Design review of a minibinder against mannitol-specific phosphotransferase enzyme IIA

The target is the mannitol-specific phosphotransferase enzyme IIA component from Erysipelothrix larvae.

Target sequence: MEMEITFQDIELNMAFQTKEDSIRYAGRKLVERGYVVEPYIETMIQRDILTTTYIGNGVAIPHGTDEARDFILKSGIVVLQVPQGIEYNGECATVIFGIAGKNNTHMDILSQIAIVCSNEDNVKRITNAESKEEIIQILNGK

Starting binder sequence: MSKLEMRRYMHRILKELKKIVKVRGIDAEDPGDRKFLDELIKNVYRLAGAEDPVSVDEFQKVQ

Folding the sequences together gives this model.
């Protein structure tokens, strides 16, 4: 099963003062998209407190705790483009993937992130993209 | 893309996947997680257009 990312999953040109603000924003968008219910947002904050959700190359993957799976309505991902960057535990994230995923539906999400992040140029292209269409193309390996 | 270029490409992807797996708390010593990880590796190969996915044990050795 392939995950599709649509225009409504992407926010361009975001800026945040704190890591927590970026995580809460990603969570609110997951709620808006119908992927999670509101209590999922606080679990995303709780999850990030345990250990960083920054994975390198300018990318963070905030997501809920394991216990939050009952708050997931359907698997989905939101993408925040943060051109000026936001600090995640001493590192700078410019692309934030907010993740809602149950075990059996995580594969396309995790696979696509790994493929995209394997080349720093992809992250730079997403960071500098001027349209949601460009971001979708990059995420689909174009 | 040459076979050498594809192997280097897949190695870079597997390095990133290993970071993601660590952040997600996927534990290859747990049998359920091991099955999921095997499927995830195969899915990454399929999406990248590559053949001959590594085993979970080979994946764990990726640096």
């Amino acid at each position: 099963m392939e995950m599709e990312i649509t225009f409504q999953d992407i926010e361009l040109n975001m800026a945040f003062q704190t890591k927590e603000d970026s995580i809460r924003y990603a969570g609110r968008k997951l709620v808006e998209r119908g992927y999670v219910v509101e209590p999922y947002i606080e679990t995303m904050i709780q999850r990030d407190i345990l250990t960083t959700t920054y994975i390198g190359n300018g990318v963070a993957i905030p997501h809920g705790t394991d216990e939050a799976r009952d708050f997931i309505l359907k698997s989905g991902i939101v993408v925040l483009q943060v051109p000026q960057g936001i600090e995640y535990n001493g590192e700078c994230a410019t692309v934030i993937f907010g993740i809602a995923g149950k075990n059996n539906t995580h594969m396309d999400i995790l696979s696509q992130i790994a493929i995209v992040c394997s080349n720093e140029d992809n992250v730079k292209r997403i960071t500098n993209a001027e349209s949601k269409e460009e971001i979708i193309q990059i995420l689909n390996g174009k | 893309m040459s076979k050498l270029e594809m192997r280097r490409y897949m190695h870079r992807i597997l390095k990133e996947l290993k970071k993601i797996v660590k952040v997600r708390g996927i534990d290859a010593e747990d049998p359920g997680d091991r099955k999921f990880l095997d499927e995830l590796i195969k899915n990454v190969y399929r999406l990248a257009g590559a053949e001959d996915p590594v085993s979970v044990d080979e994946f764990q050795k990726v640096q």

All structures and binding effects here are computed rather than measured, and may be mistaken.

The first candidate is F36->V, in the binder's second helix, where phenylalanine rests against target M107 and L110. Relative to the starting design, the incumbent, predicted binding deteriorates. Valine reaches only M107, probably because it is too short to cover both hydrophobic side chains.

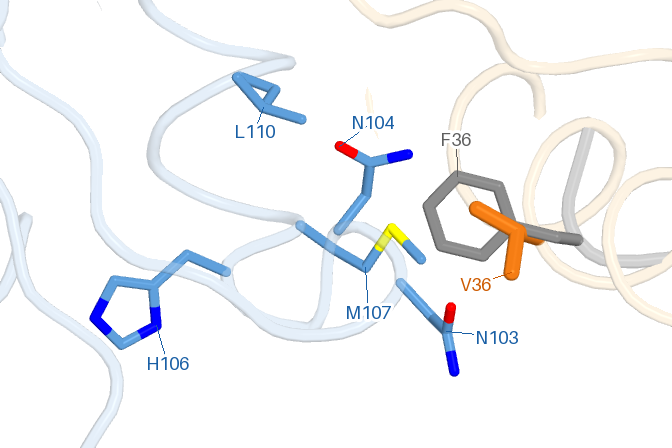
F36->V, with the old side chain in gray, the new in orange, and target N103, N104, H106, M107 and L110 in blue. Here and below, any dashes link polar atoms that lie close in one sampled model; the discussion ignores those that don't recur across predictions.

I13->V shortens a first-helix residue that lies against target A114, I115 and S118. The replacement is a non-event for predicted binding and is not kept. Valine retains all three partners and binder A48 picks up target I115, so the extra carbon seems dispensable.

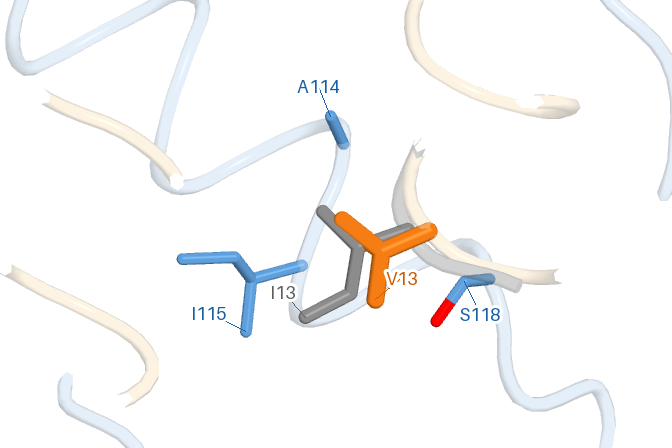
I13->V beside target A114, I115 and S118.

Y9->W enlarges a first-helix residue that only grazes target I115 and S118. Put simply, this binder is predicted to stick far less tightly. No reliable bound arrangement emerges. The bulkier ring may fit poorly at the rim, though tyrosine's faint contacts do not explain so large a loss.

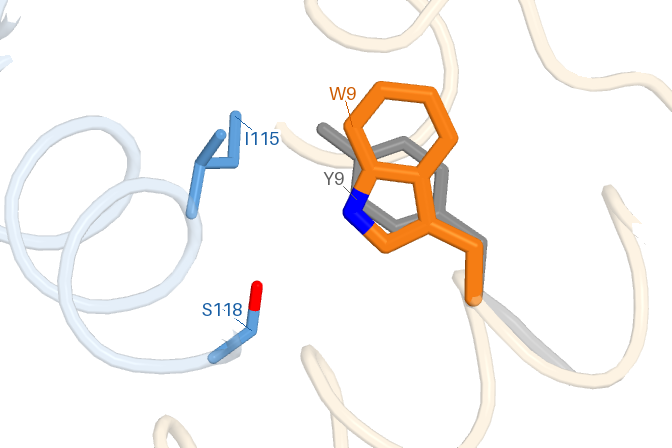
Y9->W overlaid on the incumbent's pose, with target I115 and S118.

F36->T returns to the binder ring covering target M107 and L110. What it does to modelled binding is weaken it greatly. The binder shifts, and threonine finds no lasting partner. A small, polar side chain presumably suits this greasy patch even less than valine does.

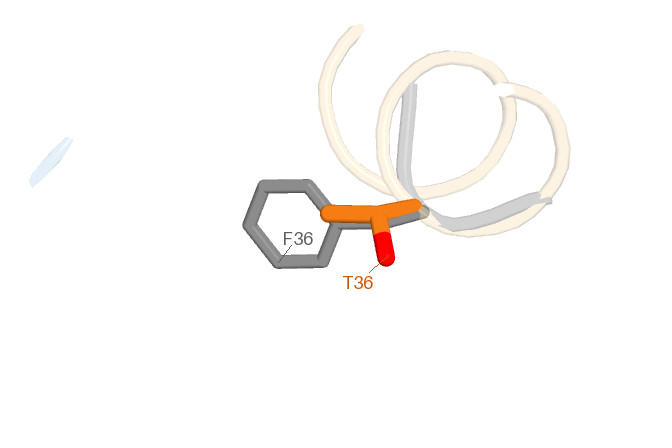
F36->T, with the earlier binder overlaid on the candidate's pose.

V23->K + L47->A alters both helices. Binder V23 nestles against target T53, I55 and I61 and has a backbone hydrogen bond with target R47, while binder L47 skims target D108, S111, Q112 and I115. Against the incumbent, predicted binding deteriorates sharply, leaving no dependable pose. A charge in valine's largely hydrophobic site is a plausible cause, but the two effects cannot be separated.

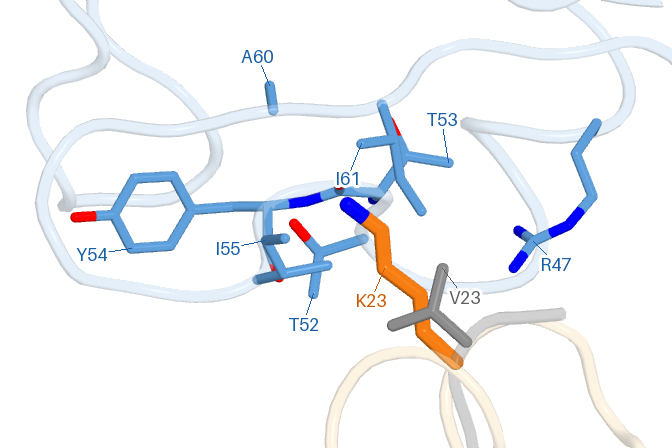
V23->K overlaid on the incumbent's pose, near target R47, T53, I55 and I61.

N43->D changes a second-helix residue that touches target M107 and hydrogen-bonds to D108 and S111. This is a loss for predicted binding. The binder docks differently, with aspartate forming a salt bridge to target R47 and a hydrogen bond to H63. Aspartate lacks the amide's hydrogen-bond donor and may be repelled by target D108.

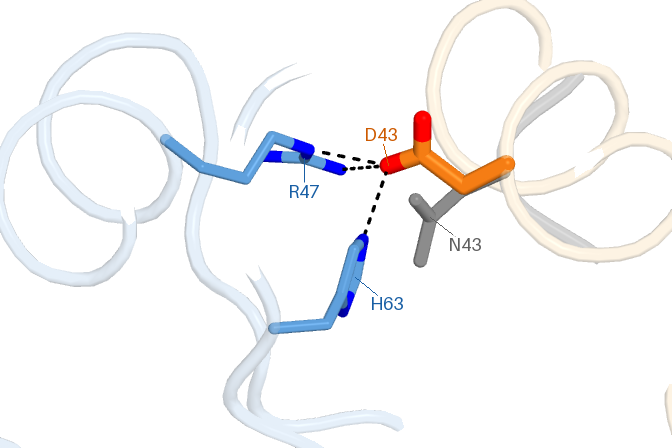
N43->D with target R47 and H63, the earlier binder overlaid on the candidate's pose.

K19->Q replaces a first-helix lysine that leans on target I55. The candidate is expected to hold on far less tightly, and it cannot be placed with confidence. Glutamine offers less hydrocarbon to I55, although that alone hardly accounts for the size of the drop.

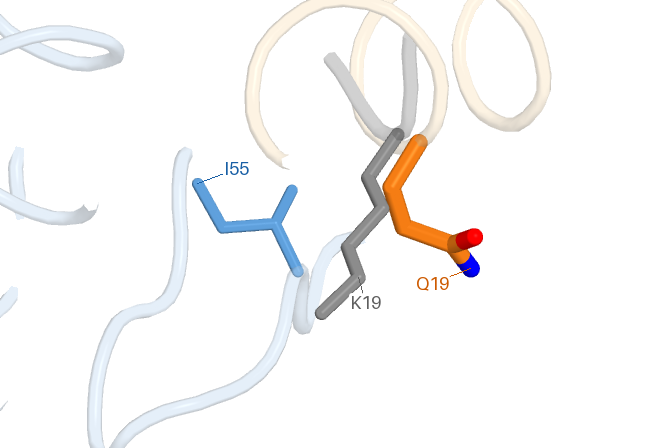
K19->Q overlaid on the incumbent's pose, beside target I55.

N43->T revisits the binder asparagine that meets target M107, D108 and S111. Its computed effect is to weaken binding severely, with no convincing complex. Threonine is shorter and branches near the backbone, so it probably cannot reproduce the amide's hydrogen bonds.

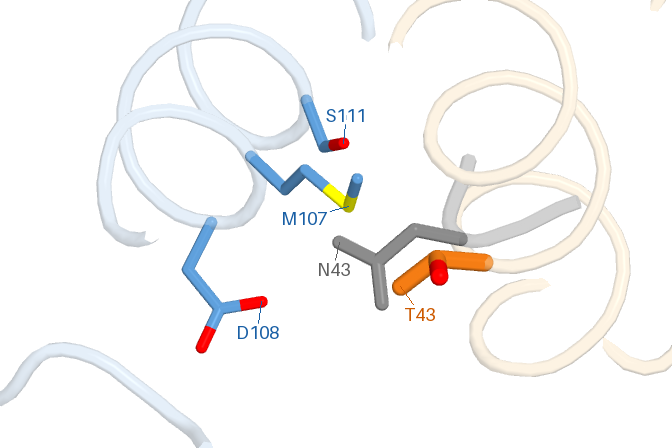
N43->T overlaid on the incumbent's pose, with target M107, D108 and S111.

L47->R replaces the second-helix leucine that brushes target D108, S111, Q112 and I115. Relative to the incumbent, predicted binding improves, and this candidate takes its place. The arginine forms a salt bridge with target D108, lies against M1 and Q112, and hydrogen-bonds to Q112 and the M1 backbone. Its length and charge appear to suit a polar edge that leucine left unused.

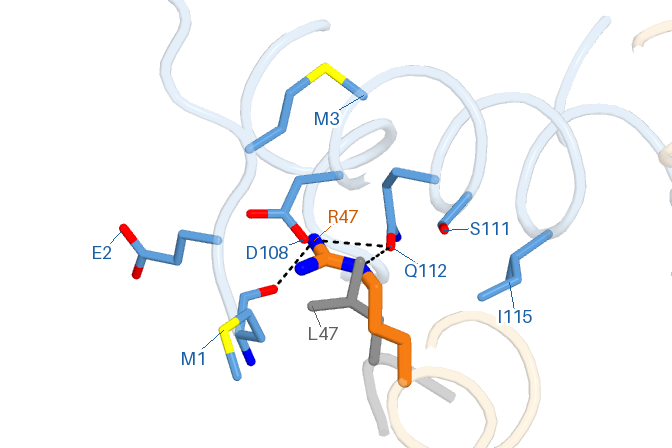
L47->R near target M1, D108, S111, Q112 and I115.

Y9->F + R24->K changes two first-helix residues. Binder Y9 grazes target I115, while R24 contacts target I61, H63 and L110 and hydrogen-bonds to H63 and H106. The pair makes no real difference to predicted binding and is set aside. Phenylalanine has no steady partner, and binder R47 loses its packing with target Q112. Lysine still touches target H63 and L110 and bonds to H106, which seems sufficient.

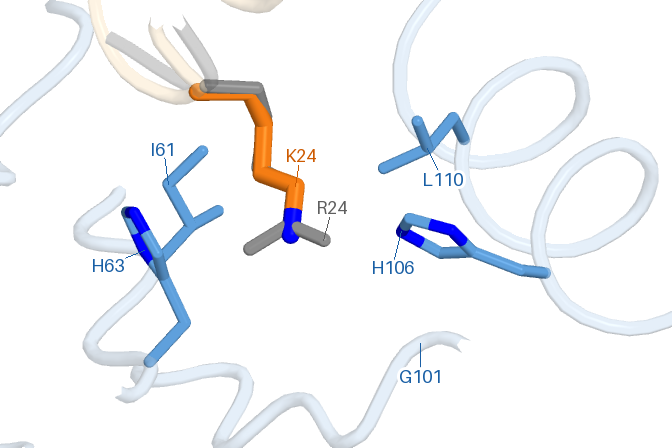
R24->K near target I61, H63, H106 and L110.

E16->M + R24->M replaces that same arginine along with a first-helix glutamate lying against target A114, C117 and S118. Put simply, the binder is predicted to stick more tightly, and it becomes the incumbent. Binder M16 adds target I55 and N57, while M24 keeps target I61, H63 and L110 without the hydrogen bonds. Binder R12 now meets target S118, and V23 gains a backbone hydrogen bond with target H63. Flexible, uncharged chains likely suit these largely nonpolar surfaces, though neither replacement can be credited alone.

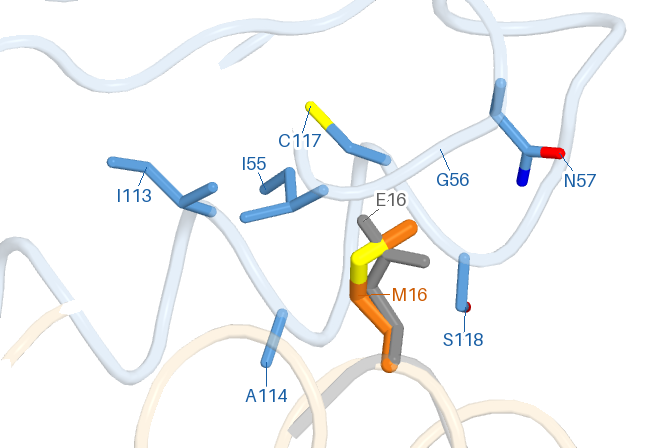
E16->M near target I55, N57, A114, C117 and S118.

A48->Y enlarges a second-helix residue touching target I115. It leaves modelled binding much as it is, and the incumbent stays. Tyrosine also meets only I115, so its added bulk apparently finds nothing more to hold.

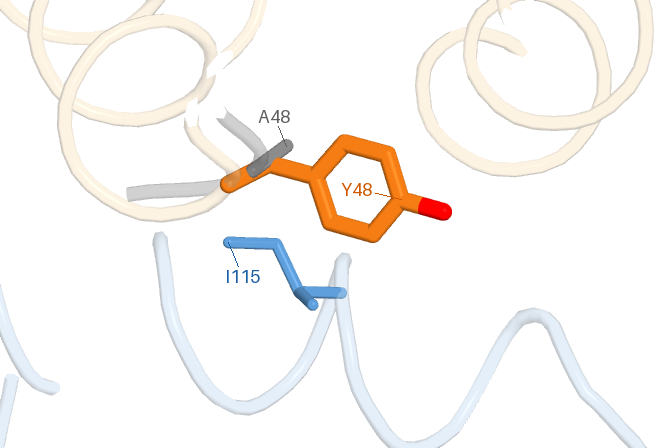
A48->Y beside target I115.

L4->K + R12->K alters the first helix, where L4 has no lasting target contact and R12 rests on target S118. Predicted binding persists essentially unchanged, and neither is kept. Binder K4 also lacks a partner and K12 only skims target S118 and N119, suggesting that both positions are peripheral.

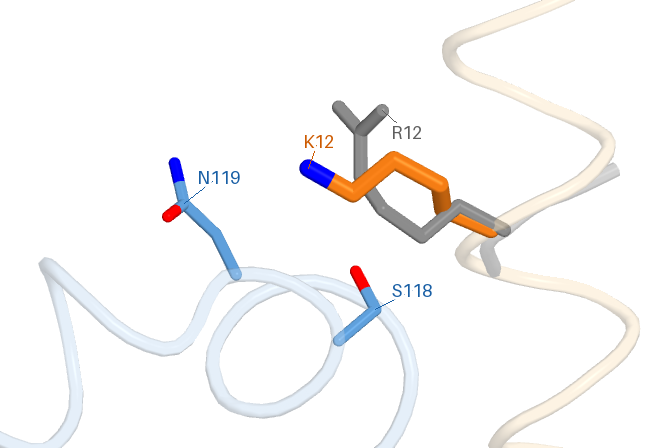
R12->K beside target S118 and N119.

M16->S + A48->N replaces the binder methionine spanning target I55, N57, A114, C117 and S118, and the alanine on target I115. The result is a predicted loss for binding. Serine hydrogen-bonds to the target A114 backbone but touches only A114 and S118, and asparagine scarcely reaches I115. Binder V44 also loses target I115, while binder R47 gains it and I13 gains target S118. Reduced coverage at position 16 is the likely cost, though asparagine may contribute.

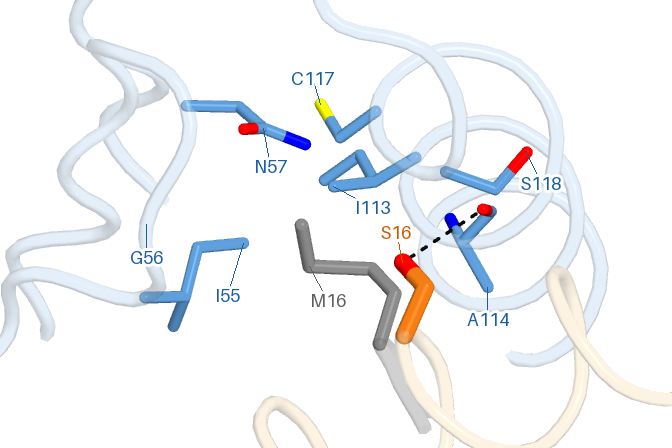
M16->S near target I55, N57, A114, C117 and S118.

K19->V again changes the binder lysine on target I55. This candidate is expected to stick about as before and is not adopted. Valine preserves the contact. Given the glutamine result on an earlier incumbent, hydrocarbon may matter more here than charge.

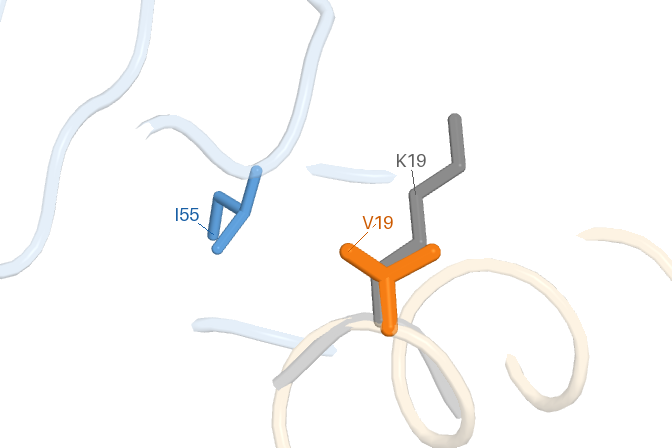
K19->V beside target I55.

L17->Q + L40->F replaces a first-helix leucine on target A114 and a second-helix leucine on target M107, L110 and S111. Together they leave computed binding about level, so both leucines stay. Glutamine only brushes A114, while phenylalanine keeps all three partners. Both sites may be tolerant, or the effects may cancel.

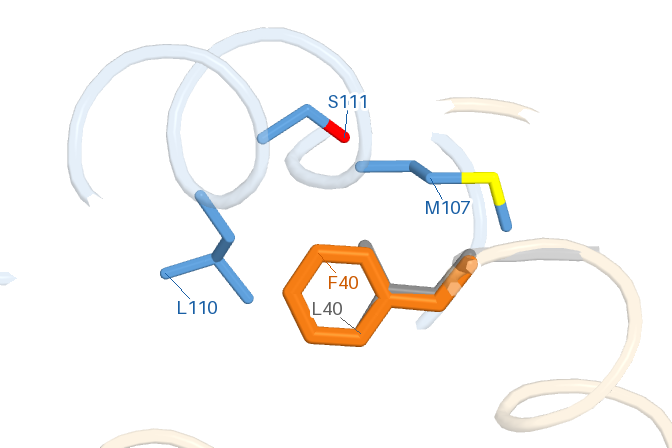
L40->F beside target M107, L110 and S111.

Y9->H + F36->Y changes the binder tyrosine grazing target I115 and the phenylalanine now covering target H106, M107 and L110. Predicted binding holds steady, and the incumbent remains. Histidine has no stable contact, and binder R12 loses target S118. The new tyrosine gives up L110 but keeps M107 and hydrogen-bonds to H106, which may compensate.

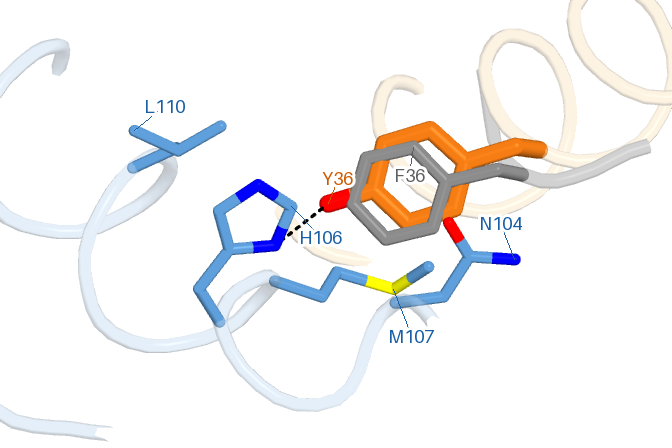
F36->Y near target N104, H106, M107 and L110.

M16->Y + A48->Q revisits the binder methionine stretching from target I55 to S118 and the alanine on target I115. The pair is a non-event for predicted binding and is not carried forward. Tyrosine retains methionine's partners and adds target G56, hydrogen-bonding to its backbone, while glutamine stays on I115. Reach across this surface seems to matter more than the exact side chain.

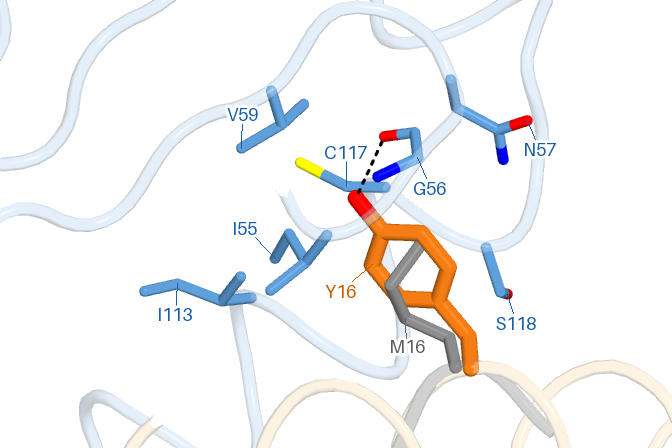
M16->Y near target I55, G56, N57, C117 and S118.

The best design overall carries E16->M + R24->M + L47->R. It is predicted to bind far better than the start, and its interface is modelled with confidence.

Final binder sequence: MSKLEMRRYMHRILKMLKKIVKVMGIDAEDPGDRKFLDELIKNVYRRAGAEDPVSVDEFQKVQ

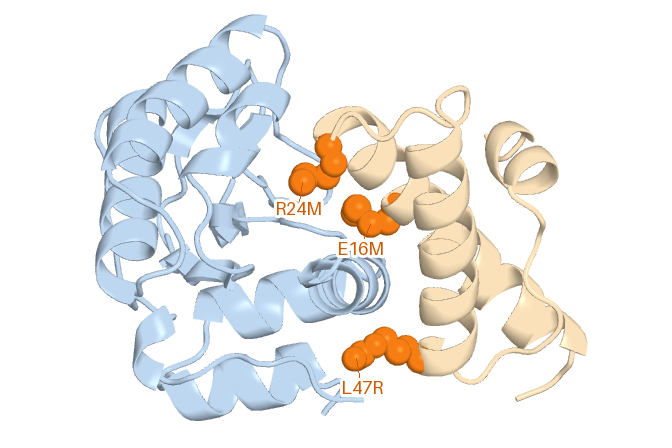
The final complex, with the target in pale blue, the binder in pale orange and the changed side chains as orange spheres.

The predictions favor a hydrophobic core with well-placed polar partners at its edge. On the binder's first helix, they favor a large side chain at position 16, methionine or tyrosine, bridging target I55 and the helix bearing A114 and S118. Methionine at 24 accompanies it against target I61, H63 and L110. Isoleucine or valine serves at 13, and lysine or valine at 19. Binder I20 and V23 supply central nonpolar contacts, although I20 is untested and V23 is never changed alone.

On the second helix, the predictions favor an aromatic ring at 36 and a large hydrophobic residue at 40 over target M107 and L110, asparagine at 43 for target D108 and S111, and arginine at 47 for target D108 and Q112. The replacements tried at binder positions 4, 12 and 48 bring no evident gain. The predictions argue against small residues at 36, aspartate or threonine at 43, tryptophan at 9 and glutamine at 19, and, less certainly because they come in pairs with other changes, against serine at 16 and lysine at 23.